Mutating a nanobody against a ChsH2 OB-fold protein

The target is a ChsH2 C-terminal OB-fold domain-containing protein from Geobacteraceae.

Target sequence: MSVSSGGGREMERRGTIYTYSVVHSGIGAFQEITPYVLAVVEENMKKRMARVVGYSDKTAITIGMEVTFLTDDERGNPVYTFG

Starting nanobody, numbered sequentially along its chain: QVQLQESGGGLVQAGGSLRLSCAASGSISASNPMGWYRQAPGKQREFVAISHGEYILYAGSVKGRFTISRDNAKNTVYLQMNSLEPEDTAVYYCNVRFDGLIYWGQGTQVTVSA

In silico complex, binder last:
Amino acid sequence: MSVSSGGGREMERRGTIYTYSVVHSGIGAFQEITPYVLAVVEENMKKRMARVVGYSDKTAITIGMEVTFLTDDERGNPVYTFG
Amino acid sequence: QVQLQESGGGLVQAGGSLRLSCAASGSISASNPMGWYRQAPGKQREFVAISHGEYILYAGSVKGRFTISRDNAKNTVYLQMNSLEPEDTAVYYCNVRFDGLIYWGQGTQVTVSA
């Protein structure tokens, strides 16, 4: 992703959920282990393991639904959001 | 069409604090994600924080020191930066996602001296 930096606009990147798991971790952590989604997300015919944020108990997840790219994390793994 | 205006950058000593602001024009609502990114000289632009509805995400390197907040009535996002370190030196960019596009601000320089 190197289309633009500083001033300007670019198109949002979107992917689709190929497969997913909702991770519920009640173990030991404090500070709320909120449920989170790990997914294989397909974008431009390439599948990548990703975190999908913005999950709540009202979020309906389906295979093939669109998600919106937010950022790569420090390790280079993509983060998407529902919506 | 959306335009963004960052402010609040400057020179500060290590350990100090700064508060950045970014006001968006246009018909933005709470459902439009707004966020902060930064780029240091010779490095790739990196994610800092994003606010999307009730969801907030921070980069690991700033968690606990930086706080993003938002005033939806003013279409403005803030970044409170505490316990600043020299490695936080960068141009800080605001963005907003609206109608399938990402709009970027021009950036504001933050310089943290040792």
């Amino acid at each position: 992703m190197s289309v633009s930096s500083g001033g300007g606009r670019e198109m949002e990147r979107r992917g689709t959920i190929y497969t997913y798991s909702v991770v519920h971790s009640g173990i030991g952590a404090f500070q709320e282990i909120t449920p989170y989604v790990l997914a294989v997300v397909e974008e431009n015919m390439k599948k990548r393991m990703a975190r999908v944020v913005g999950y709540s108990d009202k979020t309906a997840i389906t295979i093939g639904m669109e998600v919106t790219f937010l950022t790569d994390d420090e390790r280079g793994n993509p983060v998407y959001t529902f919506g | 069409q959306v335009q963004l205006q960052e402010s609040g950058g400057g020179l500060v000593q290590a350990g100090g604090s700064l508060r950045l602001s970014c006001a968006a024009s246009g018909s933005i609502s709470a459902s439009n994600p707004m966020g902060w990114y930064r780029q240091a000289p010779g490095k790739q632009r990196e994610f800092v924080a994003i606010s999307h509805g009730e969801y907030i995400l921070y980069a690991g390197s700033v968690k606990g020191r930086f706080t993003i907040s938002r005033d939806n009535a003013k279409n403005t996002v803030y970044l409170q930066m505490n316990s600043l370190e020299p490695e936080d030196t960068a141009v800080y960019y605001c963005n907003v996602r609206f109608d399938g596009l990402i709009y970027w601000g021009q950036g504001t320089q933050v310089t943290v001296s040792a």

All structures and outcomes here are computed rather than measured, with each effect resting on how a predicted interface is rated.

1. What happens in CDR3 with tyrosine in place of Ile102 and asparagine in place of Tyr103? Result: Predicted affinity falls. Tyr102 keeps isoleucine's backbone hydrogen bond to target Glu10 and adds bonds to the backbone of target Arg13 and Phe69, while Asn103 still lies against target Arg9. The contacts do not explain the loss, and the starting sequence remains the working design.

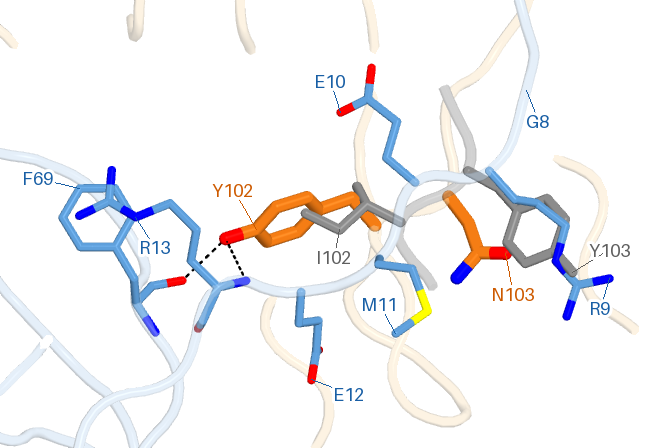
Tyr102 and Asn103 near target Arg9, Glu10, Arg13 and Phe69, with old side chains gray, new ones orange and target residues blue. Dashes in these pictures mark polar contacts in a single prediction; the text counts only contacts that most of the models share.

2. What does isoleucine in place of Pro33 do in CDR1? Result: Predicted affinity rises. Proline has no steady contact with the target, whereas isoleucine reaches target Leu70. Pairing two greasy side chains probably shields both from water. This variant becomes the working design.

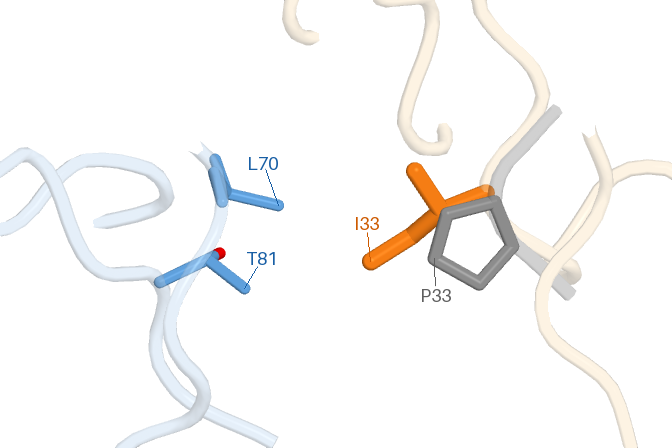
Isoleucine in place of Pro33, with target Leu70 and Thr81.

3. How does the nanobody fare with glutamine in place of Leu57 in CDR2 and methionine in place of Arg97 in CDR3? Result: Predicted affinity is far lower. The variant cannot be placed reliably on the target, so its contacts are unknown. Leu57 only grazes target Arg51 and Val79, but Arg97 forms a salt bridge with target Glu12 and hydrogen bonds to the backbone of Phe69 and Leu70. Methionine cannot supply these, a plausible but unisolated cause. Both mutations are dropped.

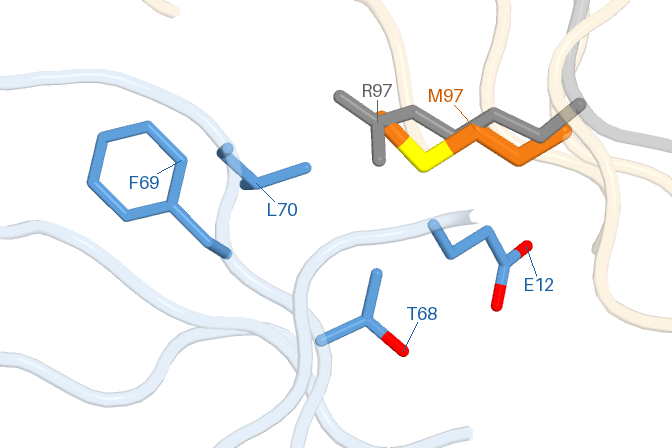
Methionine in place of Arg97, with target Glu12, Phe69 and Leu70.

4. What about aspartate in place of Leu101 and glycine in place of Tyr103, both in CDR3? Result: The pair is predicted to be damaging. Leu101 rests against target Met11 and Tyr103 against target Arg9, but their replacements only brush this strand. The nanobody's Gln1 also loses a hydrogen bond to Arg9. Reduced packing, or an acid near the target's glutamates, may be responsible. Neither mutation is kept.

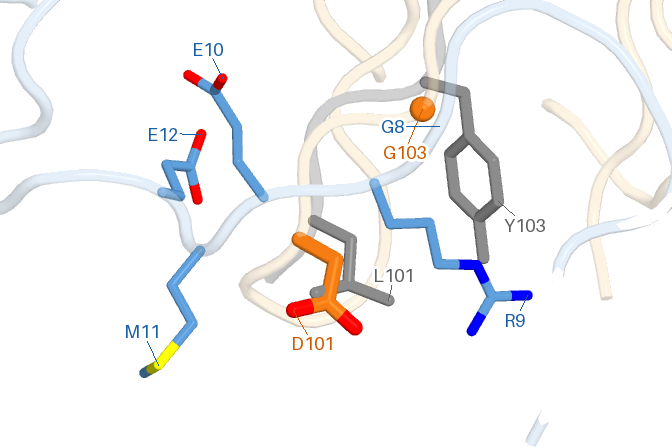
Aspartate in place of Leu101 and glycine in place of Tyr103, along target Gly8 to Glu12.

5. What if CDR3 carries histidine in place of Arg97 and tryptophan in place of Leu101? Result: Predicted affinity is higher. Histidine gives up arginine's salt bridge and backbone bonds but hydrogen-bonds to target Glu12. Tryptophan's broad ring spans target Arg9, Glu10 and Met11, where leucine covers only Met11. Either change could account for the gain, and both enter the working design.

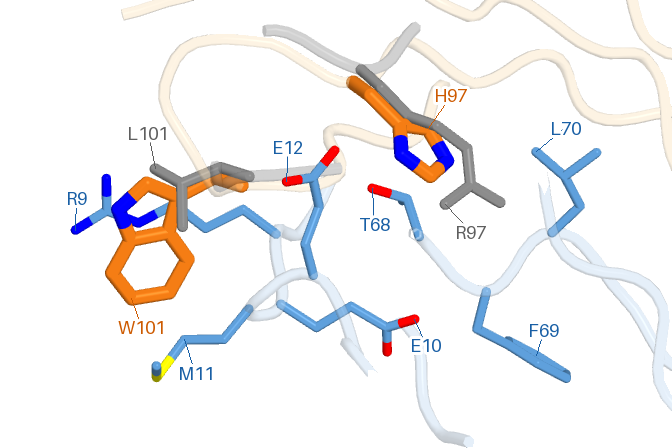
Histidine in place of Arg97 and tryptophan in place of Leu101, with target Arg9 to Glu12 and Leu70.

6. What follows from tryptophan in place of Ala59 in CDR2 and leucine in place of His97 in CDR3? Result: Predicted affinity falls sharply. Trp59 meets target Asp73 and Glu74, where alanine hardly reaches Glu74. Leu97 still touches target Glu12 but cannot hydrogen-bond to it. As in variant 3, a nonpolar residue at 97 accompanies a large loss, suggesting that Glu12 needs a polar partner, though Trp59 may contribute. The pair is discarded.

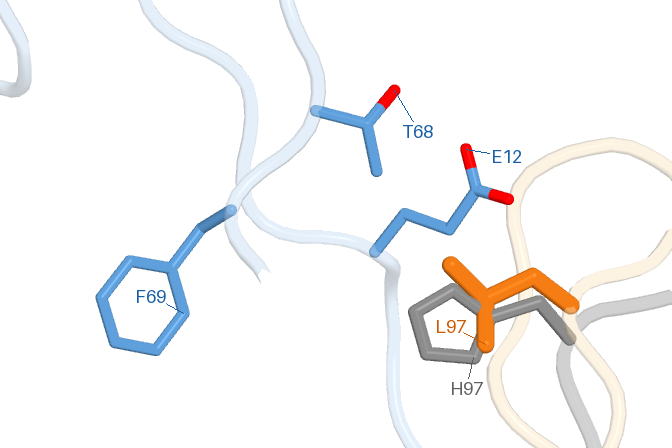
Leucine in place of His97, with target Glu12, Thr68 and Phe69.

7. Does glycine in place of the nanobody's Glu54, in CDR2, make a difference? Result: Predicted affinity is essentially unchanged. Neither residue keeps steady contact with the target, which probably explains why the side chain and its charge are dispensable. The working design retains Glu54.

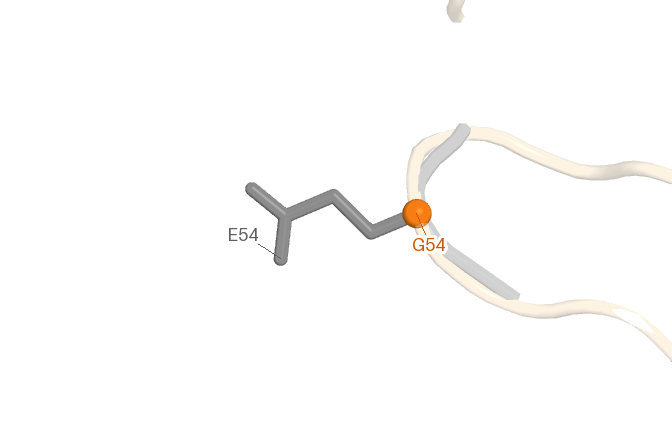
Glycine in place of the nanobody's Glu54, with no target residue near enough to draw.

8. What is the effect of glutamate in place of Ile102 in CDR3? Result: Predicted affinity is lower. The backbone bond to target Glu10 and the contact with target Glu12 survive, but isoleucine's packing against Glu10 gives way to two negative charges close together. Repulsion and lost nonpolar contact are the likely costs. Ile102 stays.

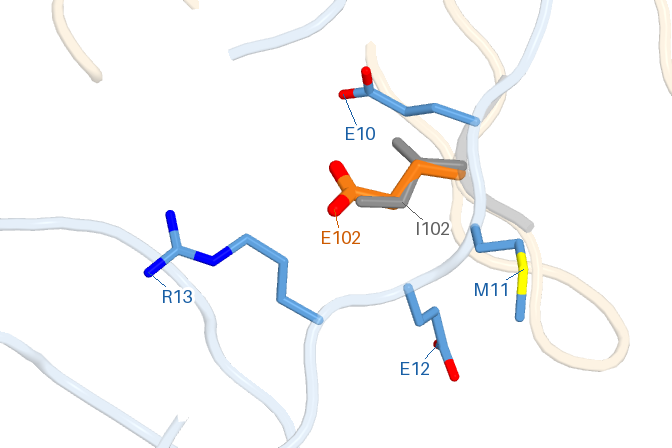
Glutamate in place of Ile102, with target Glu10 to Arg13.

9. What comes of threonine in place of Ile50 in CDR2 and valine in place of Trp101 in CDR3? Result: The pair is predicted to be tolerated. Ile50 lies against target Leu70 and Thr71, while threonine just skims Leu70. Val101 keeps target Arg9 but loses Glu10 and Met11. A new contact between the nanobody's Ile33 and target Thr68 may compensate, or tryptophan's bulk may matter little. The working design stands.

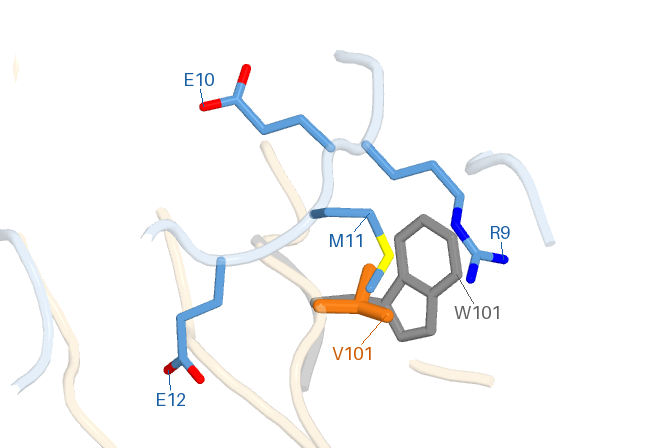
Valine in place of Trp101, with target Arg9 to Glu12.

10. And valine in place of Ile50 in CDR2, with aspartate in place of Tyr103 in CDR3? Result: Predicted affinity holds about level. The shorter valine keeps target Leu70 but loses Thr71. Asp103 trades tyrosine's hydrogen bond to target Arg9 for a salt bridge, so an opposite charge seems a workable substitute for the ring. Neither mutation is adopted.

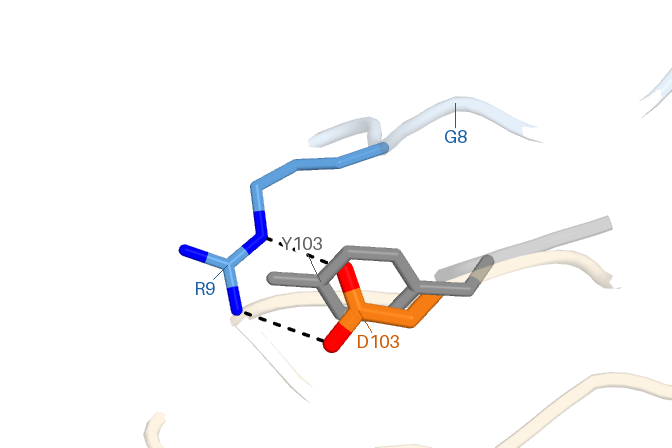
Aspartate in place of Tyr103, with target Gly8 and Arg9.

11. How does CDR3 respond to arginine in place of His97 and phenylalanine in place of Trp101? Result: Predicted affinity falls. Arginine regains its salt bridge to target Glu12 and its bond to the backbone of Phe69, and phenylalanine covers the same target residues as tryptophan. The nanobody's Ile50 loses contact with target Thr71, but the contacts offer no clear explanation. His97 and Trp101 remain.

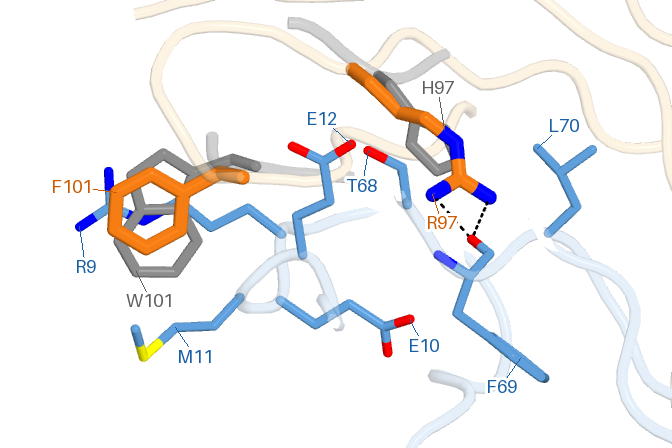
Arginine in place of His97 and phenylalanine in place of Trp101, with target Arg9 to Glu12, Phe69 and Leu70.

12. What does leucine in place of His52 do in CDR2? Result: Predicted affinity barely moves. Leucine gives up histidine's hydrogen bond to target Thr81, stays against that residue and also reaches target Val53. Nonpolar contact may offset the missing bond. The working design keeps His52.

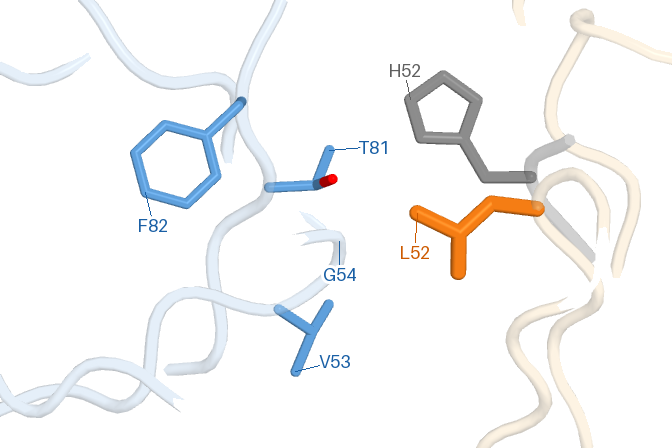
Leucine in place of His52, with target Val53 and Thr81.

13. What about phenylalanine in place of Trp101 and asparagine in place of Ile102, both in CDR3? Result: This variant is predicted to be damaging. Phe101 again covers target Arg9 to Met11. Asn102 preserves the backbone bond to target Glu10 but loses isoleucine's packing against Glu10 and Glu12. Together with variant 8, this suggests that the position prefers a nonpolar side chain. Both mutations are set aside.

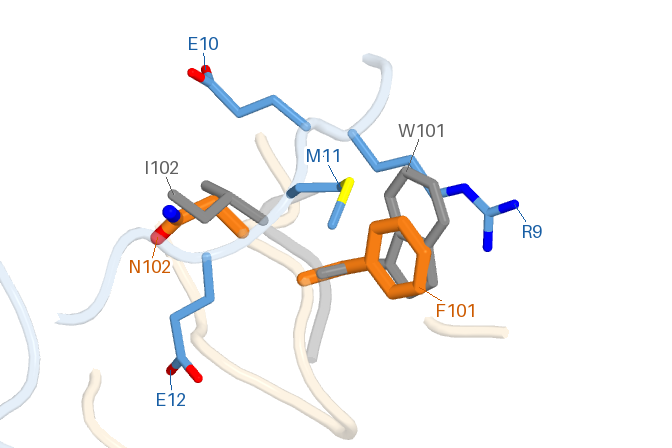
Phenylalanine in place of Trp101 and asparagine in place of Ile102, with target Arg9 to Glu12.

14. What happens in the nanobody's CDR2 with proline in place of Gly53 and tryptophan in place of Tyr55? Result: The pair is predicted to be advantageous. Tyrosine touches target Gly54, whereas tryptophan settles against the hydrophobic target residues Val53 and Leu70. The nanobody's His52 lets go of target Thr81, and its Ile50 of Leu70. Proline, like the glycine it replaces, makes no steady contact but may stiffen the loop. Their contributions cannot be separated, and both join the working design.

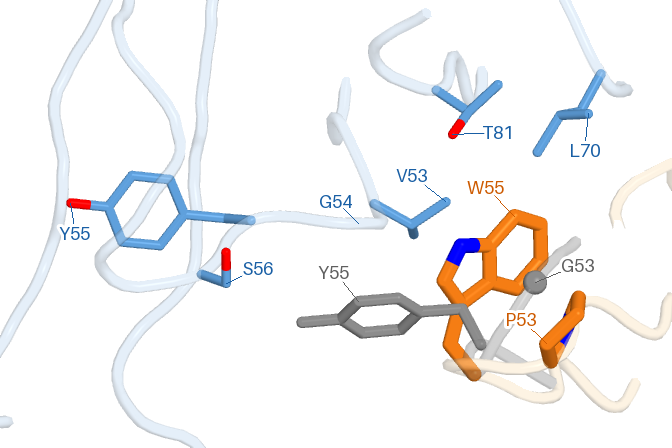
Proline in place of Gly53 and tryptophan in place of Tyr55, with target Val53, Gly54 and Leu70.

15. How does CDR3 take arginine in place of Gly100 and phenylalanine in place of Trp101? Result: Predicted affinity stays much the same. Arg100 keeps the backbone bond to target Glu12 and lies against target Arg14, where added contact may balance repulsion. Phe101 matches tryptophan's contacts. Its apparent harmlessness here points toward Arg97 and Asn102 as the liabilities in variants 11 and 13. Nothing is carried forward.

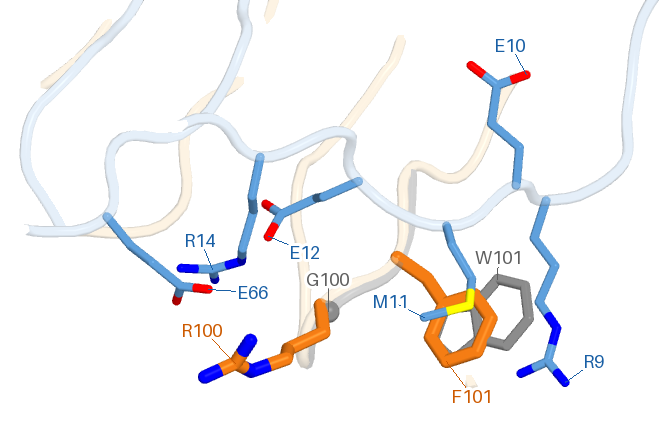
Arginine in place of Gly100 and phenylalanine in place of Trp101, with target Arg9 to Glu12 and Arg14.

16. What if CDR3 has valine in place of both Gly100 and Ile102? Result: The mutations are predicted to be tolerated. The backbone bonds to target Glu12 and Glu10 persist. Val102 loses packing against Glu10 but keeps it against Glu12, and its branched, nonpolar shape presumably mimics isoleucine well enough. The working design is unaltered.

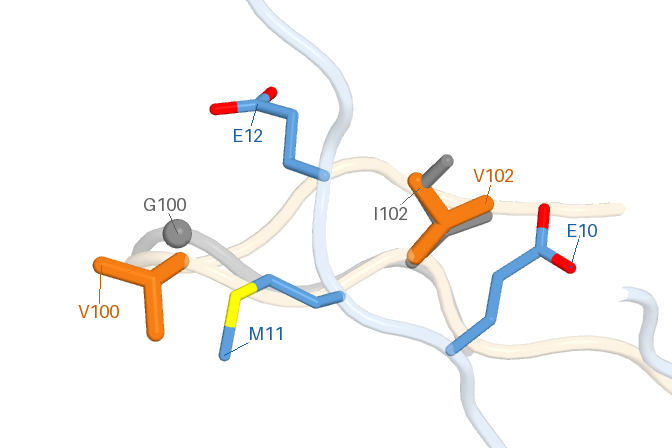
Valine in place of Gly100 and Ile102, with target Glu10 to Glu12.

17. What does asparagine do in place of both Trp55 in CDR2 and Trp101 in CDR3? Result: Predicted affinity shows little change. Asn55 loses target Leu70, keeps Val53 and hydrogen-bonds to the backbone of target Gly54. Asn101 retreats from target Glu10 and Met11 but bonds to Arg9, and the nanobody's His52 regains its bond to target Thr81. Polar contacts may make up for the rings, so neither tryptophan appears essential. The variant is not adopted.

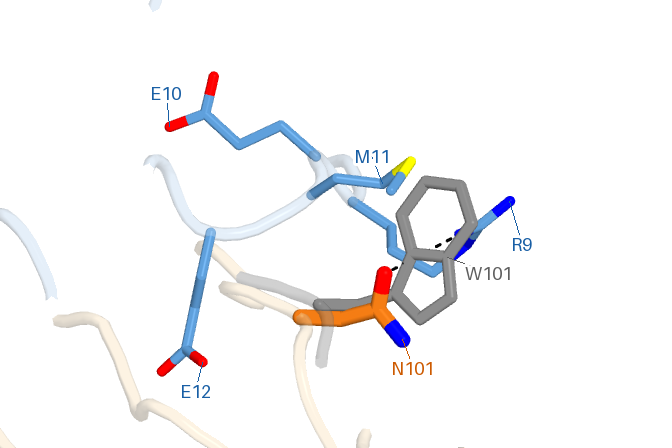
Asparagine in place of Trp101, with target Arg9 to Glu12.

The best design overall is variant 14, which carries Ile33, Pro53, Trp55, His97 and Trp101. Its interface is modelled with confidence, and its predicted affinity is far higher than the starting nanobody's.

Final sequence: QVQLQESGGGLVQAGGSLRLSCAASGSISASNIMGWYRQAPGKQREFVAISHPEWILYAGSVKGRFTISRDNAKNTVYLQMNSLEPEDTAVYYCNVHFDGWIYWGQGTQVTVSA

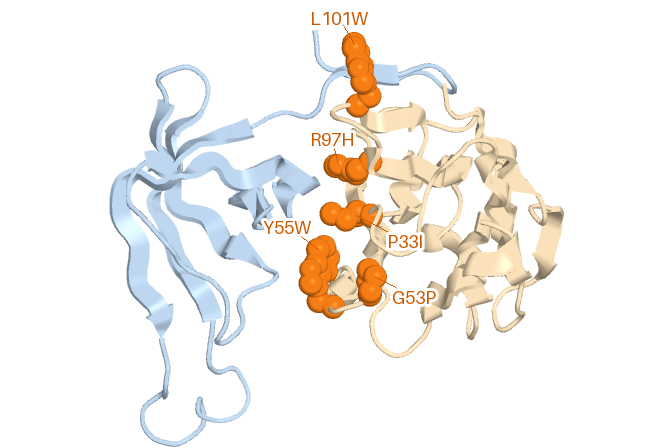
The final complex, with the target pale blue, the nanobody pale orange and side chains that differ from the start as orange spheres.

What does this target want from a binder? The predictions favor backbone pairing along target Gly7 to Glu12, supplied by the nanobody's Gly100, Ile102, Trp104 and Gly105. Along that stretch they prefer isoleucine or valine at 102 and a hydrogen-bond donor facing Glu12 at 97, with histidine apparently ahead of arginine. Tyrosine or aspartate at 103 suits target Arg9, while position 101 accepts several uncharged side chains.

They also favor nonpolar cover for target Leu70, most clearly from Ile33, the only mutation predicted to help on its own. Trp55 adds to that cover, though asparagine appears workable there. Framework residues Tyr37, Phe47 and Gly60, left unvaried, hold target Leu70 to Glu74, and nanobody positions 50, 52 and 54 look forgiving.

The predictions argue against glutamate at 102. With less certainty, because these mutations come in pairs, they also disfavor methionine or leucine at 97, asparagine or tyrosine at 102, and aspartate at 101 combined with glycine at 103.